The site on this helix-turn-helix transcriptional regulator from Enterobacterales posed a mixed chemical problem: greasy helical side chains lay beside exposed backbone and an acidic loop. An antibody Fv had to cover the nonpolar surface while finding partners for the polar groups it shielded from water. The structures and binding effects described here were model predictions, and experiments might disagree.

Target sequence: MKISEKLRAIRKAEGLTQKKFCELSGLALSSLKNYEGGHKEPGLQIVKQVVNTPLFKKYTLWIMTDEIAPESGQISPVVAHSGPEETTSSHSGRKTG

Starting Fv: VH: EVQLQQSGAELVKPGASVKLSCTASGFTSYLIGLHWVKQRPEKGLEWIGRIAIVLGLIKYDPKFQDKATITADTSSNTAYLQLSSLTSEDTAVYYCAGMEGMRFAYWGQGTTLTVSS VL: DIQMTQSPASLSASVGETVTITCRASGNIGRLLAWYQQKQGKSPQLLVYNANILADGVPSRFSGSGSGTQYSLKINSLQPEDFGSYYCQHNYYLPYTFGGGTKLEIK

A model of the two together, with the target as the first chain:
Amino acid sequence: MKISEKLRAIRKAEGLTQKKFCELSGLALSSLKNYEGGHKEPGLQIVKQVVNTPLFKKYTLWIMTDEIAPESGQISPVVAHSGPEETTSSHSGRKTG
Amino acid sequence: EVQLQQSGAELVKPGASVKLSCTASGFTSYLIGLHWVKQRPEKGLEWIGRIAIVLGLIKYDPKFQDKATITADTSSNTAYLQLSSLTSEDTAVYYCAGMEGMRFAYWGQGTTLTVSS
Amino acid sequence: DIQMTQSPASLSASVGETVTITCRASGNIGRLLAWYQQKQGKSPQLLVYNANILADGVPSRFSGSGSGTQYSLKINSLQPEDFGSYYCQHNYYLPYTFGGGTKLEIK
Repeated sequence: MKISEKLRAIRKAEGLTQKKFCELSGLALSSLKNYEGGHKEPGLQIVKQVVNTPLFKKYTLWIMTDEIAPESGQISPVVAHSGPEETTSSHSGRKTG
Repeated sequence: EVQLQQSGAELVKPGASVKLSCTASGFTSYLIGLHWVKQRPEKGLEWIGRIAIVLGLIKYDPKFQDKATITADTSSNTAYLQLSSLTSEDTAVYYCAGMEGMRFAYWGQGTTLTVSS
Repeated sequence: DIQMTQSPASLSASVGETVTITCRASGNIGRLLAWYQQKQGKSPQLLVYNANILADGVPSRFSGSGSGTQYSLKINSLQPEDFGSYYCQHNYYLPYTFGGGTKLEIK
């Protein structure tokens, strides 16, 4: 998954418009439109800016490594927001080990 | 097109060390995670550890922490698996696998290691 | 650590039959389960991820299902090229672990 696609997944999982996502993260709207339109990939500095946003900090491990650590509150938008789960009482943030 | 190219087969003596390599190309992200997986006959697949190449973040299964050392060369997108103090238990095929979207989407061809006196 | 228990260990079936392989996790893995096919002498190949999503190029006769701790891989209308070994694996958090494998032999 491209980093631009990961940013869009985070935005969609939080139910945010592009404008609101930029407002929270401090990204320029034109930059996000270029990322999500497939015209440019965000560099590491952009990724750092997004994950330093309080609402998005929980996705840091996932965006960087494609891993999660639910016991540490690190989740993915795929696990947290992908359809109904039979374990909704403990979305991906619950311990399993 | 994503490709993981592994180094060739190795025949080594007990007690020696060996260093296996895996070179990645064709990934669409610069944040590449390469994982090492051991397969012995009839023992199935065992995850050894991974390196996030650009970040230099390394994690091991505790079972392999004293056996394996994972390193990388960022300029060549190459990960290495060094195995020390080799015994017959280390005879296996070693795969590298590429993580994408929380699954092993890409696999190298495997490197056969034979430890024999 | 999460342990994966896969069954059966071996399975023999005829072309055209439907087979099911099961995988049980020792704890909830949030549907972060993958299935791999490995033909003799070859690398594993991804078949299914996130429990029920087919990887690109995988025939629709393969399907995955399950949630929580119980998961299945189903192969409808078995073909000669489907023989080999099948493994489940969780991607919930490190360390990742694989099921013990299922050797599928075609009669």

Numbering ran sequentially along each chain, without an antibody scheme. Residues marked heavy or light belong to the binder, and unmarked ones to the target.

At the start, heavy Tyr30 lay against target Ile3, Gly43 and Leu44 and hydrogen-bonded to the backbone from Pro42 to Leu44. Heavy Leu31 and Leu55 covered Met64, heavy Arg50 formed a salt bridge with Glu67, and the third light-chain loop rested along Glu67, Ile68 and Pro70.

For the variant with heavy Thr28Ser and heavy Gly101Asn, predicted binding improved greatly over the start. In CDR-H1, heavy Ser28 traded threonine's contact with Lys2 for a hydrogen bond to the Met1 backbone. In CDR-H3, heavy Asn101 kept glycine's backbone bond to Asp66 and added a side chain that leaned on Trp62 and hydrogen-bonded to it. Heavy Met102 left Trp62 but gained a backbone bond to Asp66. Better pairing of polar groups may explain the gain, and both substitutions were carried forward.

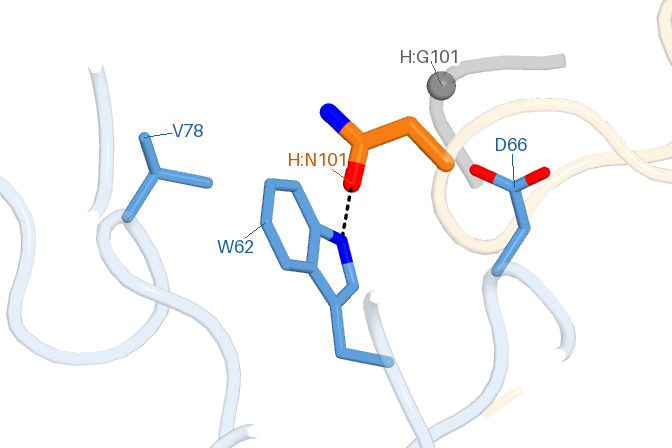
Heavy Gly101Asn near target Trp62, Asp66 and Val78, with the old side chain gray, the new one orange and target residues blue. Dashes in these pictures mark polar contacts in a single prediction; the text follows the consensus of the predictions, so the two can differ.

Heavy Arg50His with light Ile53Gln was predicted to fall far behind the best design so far. No reliable binding arrangement emerged. Histidine, shorter and mostly neutral, probably could not replace the arginine's salt bridge to Glu67, while light Ile53 in CDR-L2 had made no lasting contact.

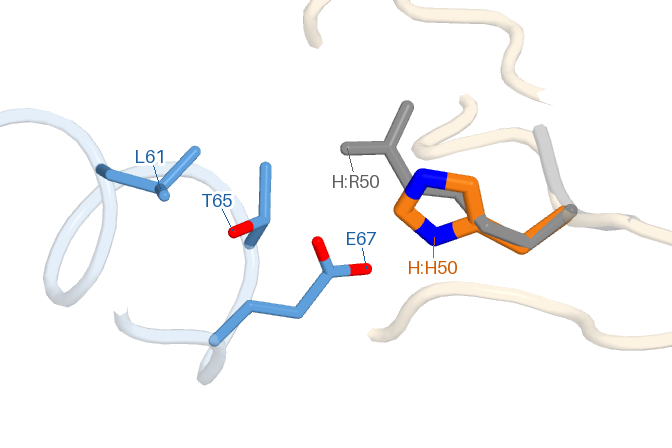
Heavy Arg50His, laid onto the earlier pose, with target Leu61, Thr65 and Glu67.

Next came heavy Tyr30Lys and light Tyr49Asp, and computed binding worsened sharply. The model could not place this Fv with any certainty. Lysine lacked the broad ring that had covered Ile3, Gly43 and Leu44, which seems the likelier cause, although adding charge at light Tyr49, a framework residue without steady target contact, may also have mattered.

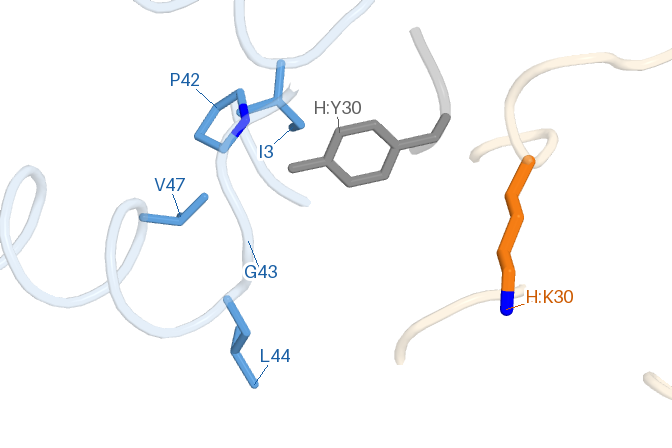
Heavy Tyr30Lys with target Ile3, Pro42, Gly43, Leu44 and Val47.

With heavy Leu31Ile and heavy Glu100Arg, the binder was expected to grip much more weakly. Its position on the target became uncertain. Isoleucine moved the branch point of the side chain that had met Ile3 and Met64. Arginine reversed the charge of a residue that had hydrogen-bonded to the Met1 backbone, and may have been repelled by the basic start of the target chain.

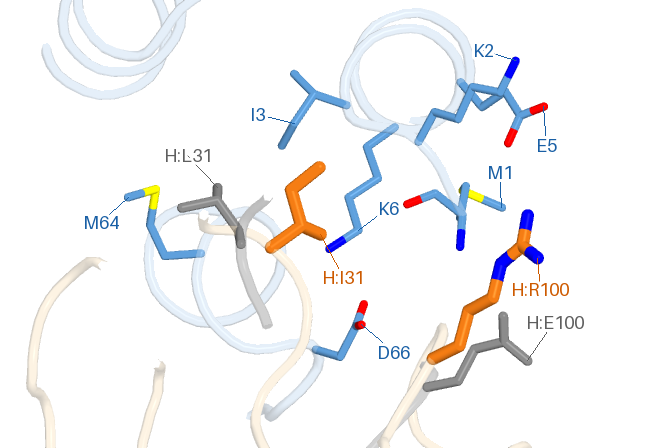
Heavy Leu31Ile and Glu100Arg with target Met1, Lys2, Ile3, Glu5, Lys6, Met64 and Asp66.

Making heavy Arg50Lys and light Tyr92Gln gave far poorer predicted binding. Again no trustworthy complex appeared. Lysine preserved the charge facing Glu67 but lacked arginine's reach and forked hydrogen-bonding tip, and glutamine removed the ring resting on Pro70. Either loss could have been responsible.

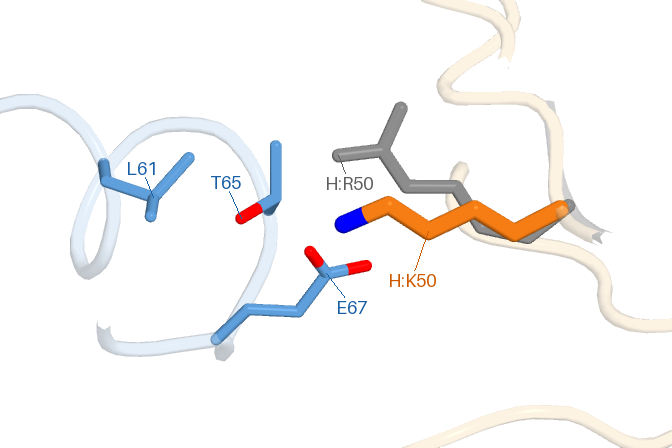
Heavy Arg50Lys, laid onto the earlier pose, with target Leu61, Thr65 and Glu67.

The modeled complex suggested that heavy Gly33Val and light Tyr93Arg tightened binding. Heavy Val33 reached Thr65 from a CDR-H1 position that had lacked steady contact. Light Tyr93 had by now only grazed Ile68 and Glu71, whereas arginine formed a salt bridge with Glu71. Heavy Met102 returned to Trp62 as heavy Asn101 lost its bonds to Trp62 and Asp66. A filled gap and a matched charge plausibly outweighed those losses, and this became the best design so far.

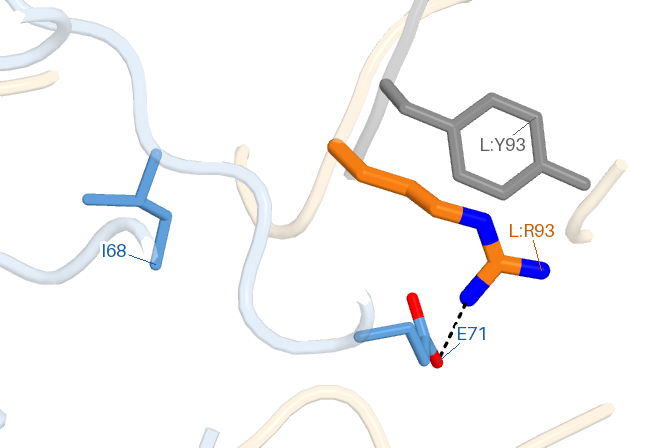
Light Tyr93Arg with target Ile68 and Glu71.

For heavy Glu100Asp with light Arg31Gly, predicted binding persisted essentially unchanged. The shorter acid hydrogen-bonded to the Met1 backbone, which glutamate had been only skimming, and glycine gave up a faint contact with Pro84. These looked like small adjustments at the rim, and neither was kept.

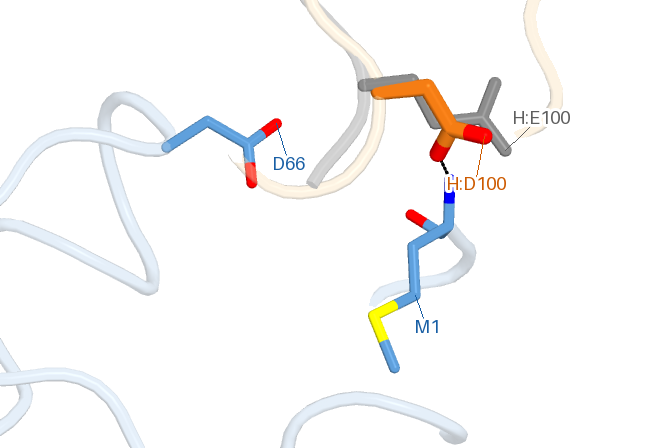
Heavy Glu100Asp with target Met1 and Asp66.

Heavy Leu31His and light Leu32Val came out behind the best design so far in the prediction. Histidine still met Ile3 and Met64, but brought a polar ring to a greasy surface. Valine lost the light-chain leucine's contact with Val79 and only brushed Ile68. The Fv shifted, and although heavy Asn101 regained Trp62, heavy Leu55 came off Leu44 and heavy Met102 off Trp62, suggesting a poorer nonpolar fit.

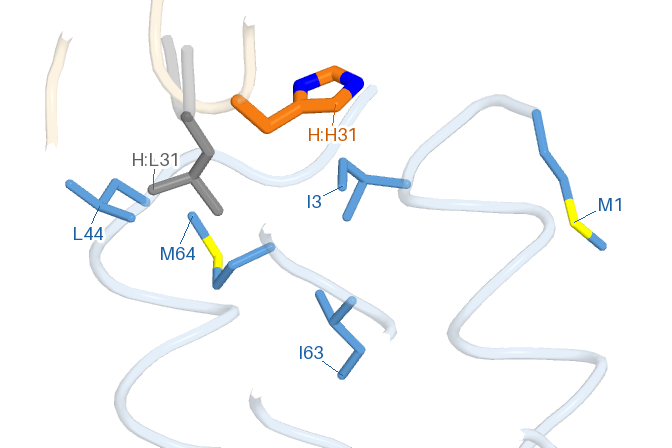
Heavy Leu31His with target Met1, Ile3, Leu44, Ile63 and Met64.

Heavy Leu31Ser was then paired with heavy Asn101Lys, and computed binding dropped steeply. Serine scarcely reached Ile3 and Met64, while lysine lay against Met1 in place of asparagine's slight contact with Asp66. Heavy Tyr30 lost its bonds to the Gly43 and Leu44 backbone, and heavy Leu55 left Leu44. Shrinking the leucine may have unsettled its neighbors as well.

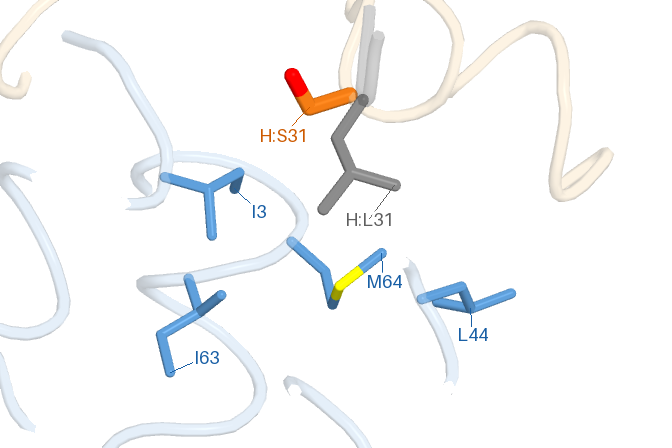
Heavy Leu31Ser with target Ile3, Leu44, Ile63 and Met64.

With heavy Met99Lys and light Asn50Pro, the modeled binder gripped the target better. Methionine had simply rested against Asp66, whereas lysine hydrogen-bonded to its backbone and brought positive charge near the acidic loop. Heavy Met102 also gained contact and a backbone bond with Asp66. Neither asparagine nor proline at light position 50 had steady target contact, so any contribution there was presumably indirect. Both substitutions joined the best design so far.

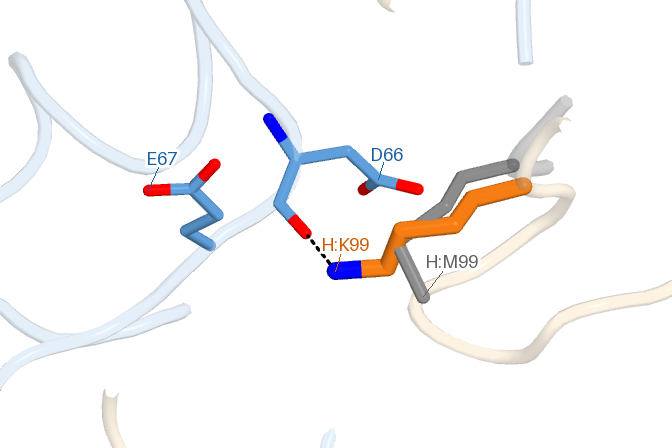
Heavy Met99Lys with target Asp66 and Glu67.

Heavy Tyr30Ala with heavy Ala52Ser was predicted to bind much worse. Alanine gave up the tyrosine's contacts with Ile3, Gly43 and Leu44, along with all its bonds to the target backbone. Serine lost only a marginal contact with Thr65, and heavy Glu100 let go of Met1. The missing tyrosine was the most plausible cause.

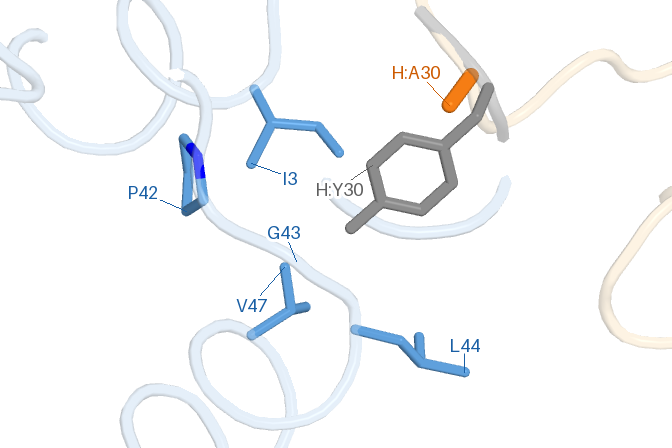
Heavy Tyr30Ala with target Ile3, Pro42, Gly43, Leu44 and Val47.

The model suggested that heavy Ala52Asp and light Asn91Arg greatly loosened binding. It found no dependable placement for the Fv. The original residues had only just reached Thr65 and Ile68, respectively, so lost contacts explained little. Larger, charged side chains may have been hard to accommodate, particularly an aspartate so near an acidic loop.

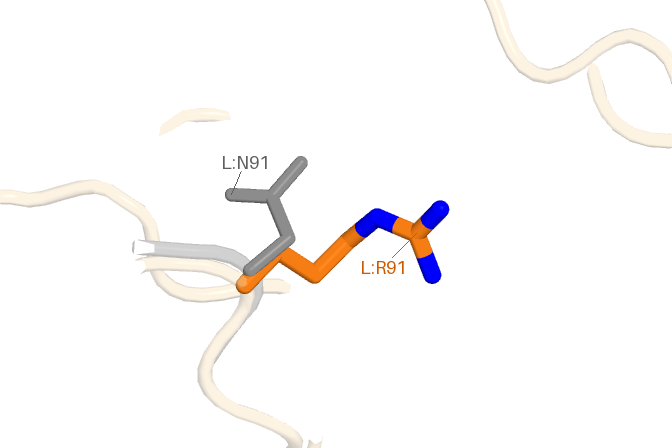
Light Asn91Arg, laid onto the earlier pose, with no target residue close enough to draw.

For heavy Leu31Ile with light Arg31Trp, predicted binding deteriorated. Isoleucine kept leucine's contacts with Ile3 and Met64, and tryptophan settled on Pro84 where arginine had grazed Thr87. Further contacts appeared elsewhere, so the contacts did not account for the decline. Leucine's particular shape may have mattered, but the tryptophan could not be excluded.

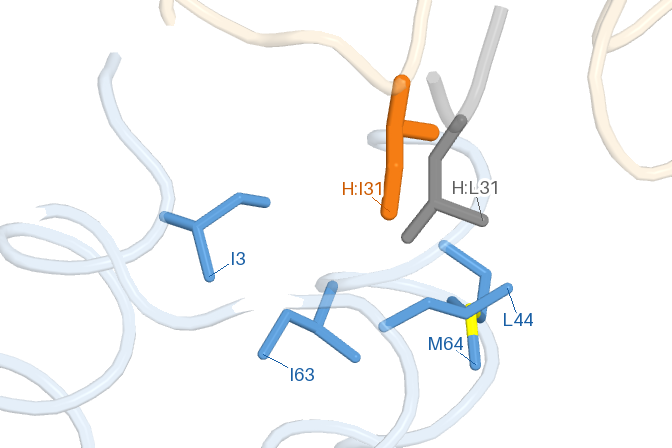
Heavy Leu31Ile with target Ile3, Leu44, Ile63 and Met64.

Heavy Leu55Glu and light Tyr92Gly were expected to rank far behind the best design so far. The complex was too uncertain to interpret. Glutamate put a charge where the CDR-H2 leucine had covered Leu44 and Met64, and glycine removed the ring lying on Pro70 and Glu71, so both ends of the interface probably suffered.

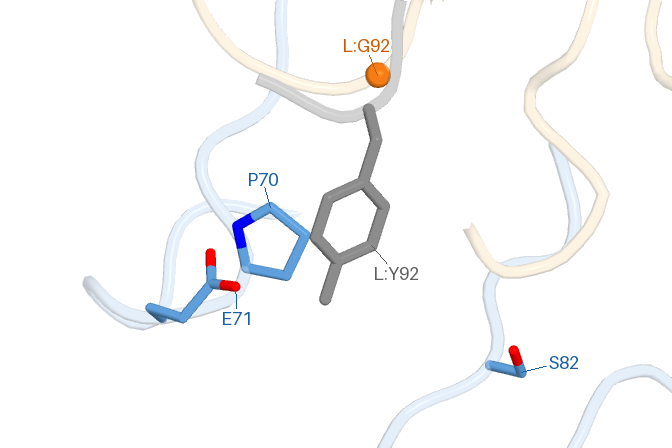
Light Tyr92Gly, laid onto the earlier pose, with target Pro70, Glu71 and Ser82.

Heavy Val33Leu and heavy Leu55His followed, and computed binding fell heavily. No convincing bound structure resulted. Leucine may have overfilled the space against Thr65 that valine occupied, while histidine offered Leu44 and Met64 a more polar partner than before.

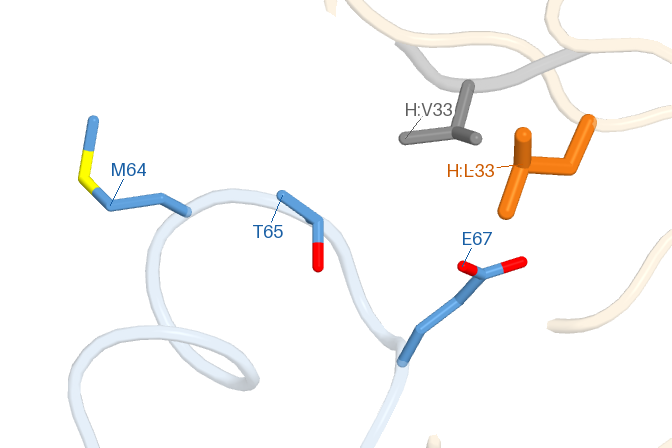
Heavy Val33Leu with target Met64, Thr65 and Glu67.

With heavy Leu31Lys and heavy Arg50Phe, the predicted grip was far weaker. The Fv had no well-defined position. Lysine brought charge to nonpolar Ile3 and Met64, and phenylalanine could form no salt bridge with Glu67, so both sites appeared chemically mismatched.

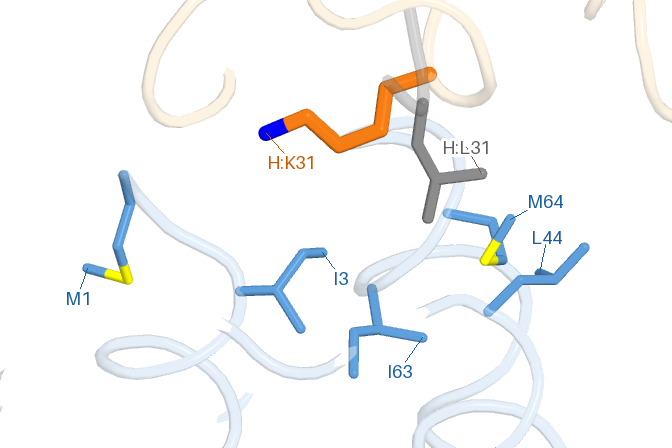
Heavy Leu31Lys with target Met1, Ile3, Leu44, Ile63 and Met64.

With light Gly30Asp and light Leu32Phe, the binder was predicted to bind about equally well. Phenylalanine took over leucine's contact with Ile68, and aspartate lost only glycine's fleeting approach to Ser82. This edge of CDR-L1 seemed to have room for a larger nonpolar group, but the pair was not kept.

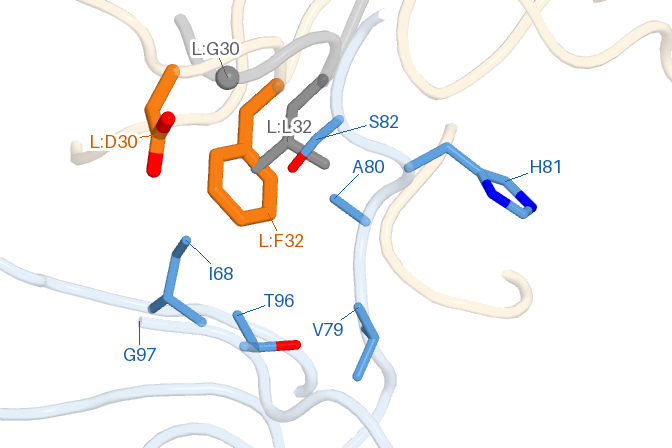
Light Leu32Phe and Gly30Asp with target Ile68, Val79, Ala80, His81, Ser82, Thr96 and Gly97.

The modeled complex suggested that heavy Asn101Ala and light Leu94Lys loosened binding. Alanine retained the backbone bond to Asp66, and lysine added a salt bridge to leucine's contact with Glu67. The Fv shifted, and light Tyr96 also engaged Glu67. These gains did not explain the outcome, though heavy Arg50 already paired with that glutamate, and a second cation may have had little to offer.

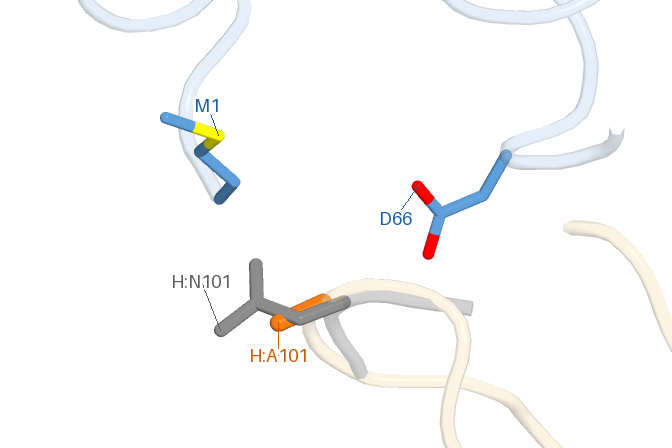
Heavy Asn101Ala with target Met1 and Asp66.

The best design overall carried heavy Thr28Ser, Gly33Val, Met99Lys and Gly101Asn with light Asn50Pro and Tyr93Arg. It was predicted to bind far better than the start, and its interface was modeled with confidence.

Final Fv: VH: EVQLQQSGAELVKPGASVKLSCTASGFSSYLIVLHWVKQRPEKGLEWIGRIAIVLGLIKYDPKFQDKATITADTSSNTAYLQLSSLTSEDTAVYYCAGKENMRFAYWGQGTTLTVSS VL: DIQMTQSPASLSASVGETVTITCRASGNIGRLLAWYQQKQGKSPQLLVYPANILADGVPSRFSGSGSGTQYSLKINSLQPEDFGSYYCQHNYRLPYTFGGGTKLEIK

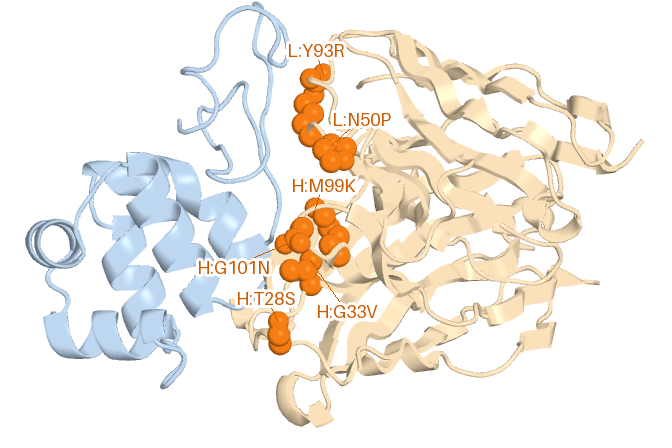
The final complex, with the target pale blue, the binder pale orange and side chains that differ from the start as orange spheres.

Because substitutions always came in pairs, the lessons for individual positions remained inferences. On the target's nonpolar patch of Ile3, Leu44 and Met64, the predictions favored leucines at heavy 31 and 55, beside a tyrosine at heavy 30 that could both cover the surface and bond to the Pro42 to Leu44 backbone. They favored a compact valine at heavy 33 against Thr65, with heavy Met102 against Trp62 and Ile68.

Along the acidic loop, the predictions favored a separate partner for each acid: heavy Arg50 for Glu67, light Arg93 for Glu71, and heavy Lys99 for the Asp66 backbone, supported by backbone bonds from heavy Asn101 and Met102. They also favored keeping the ring of light Tyr92 on Pro70. There appeared to be latitude for either acid at heavy 100 and for some change in CDR-L1. The changes to avoid, on these predictions, were polar or charged groups on the nonpolar patch, replacement of heavy Tyr30, Leu31 or Arg50 even by close relatives where those were tried, charged bulk at heavy 52 and light 91, and a second cation aimed at Glu67.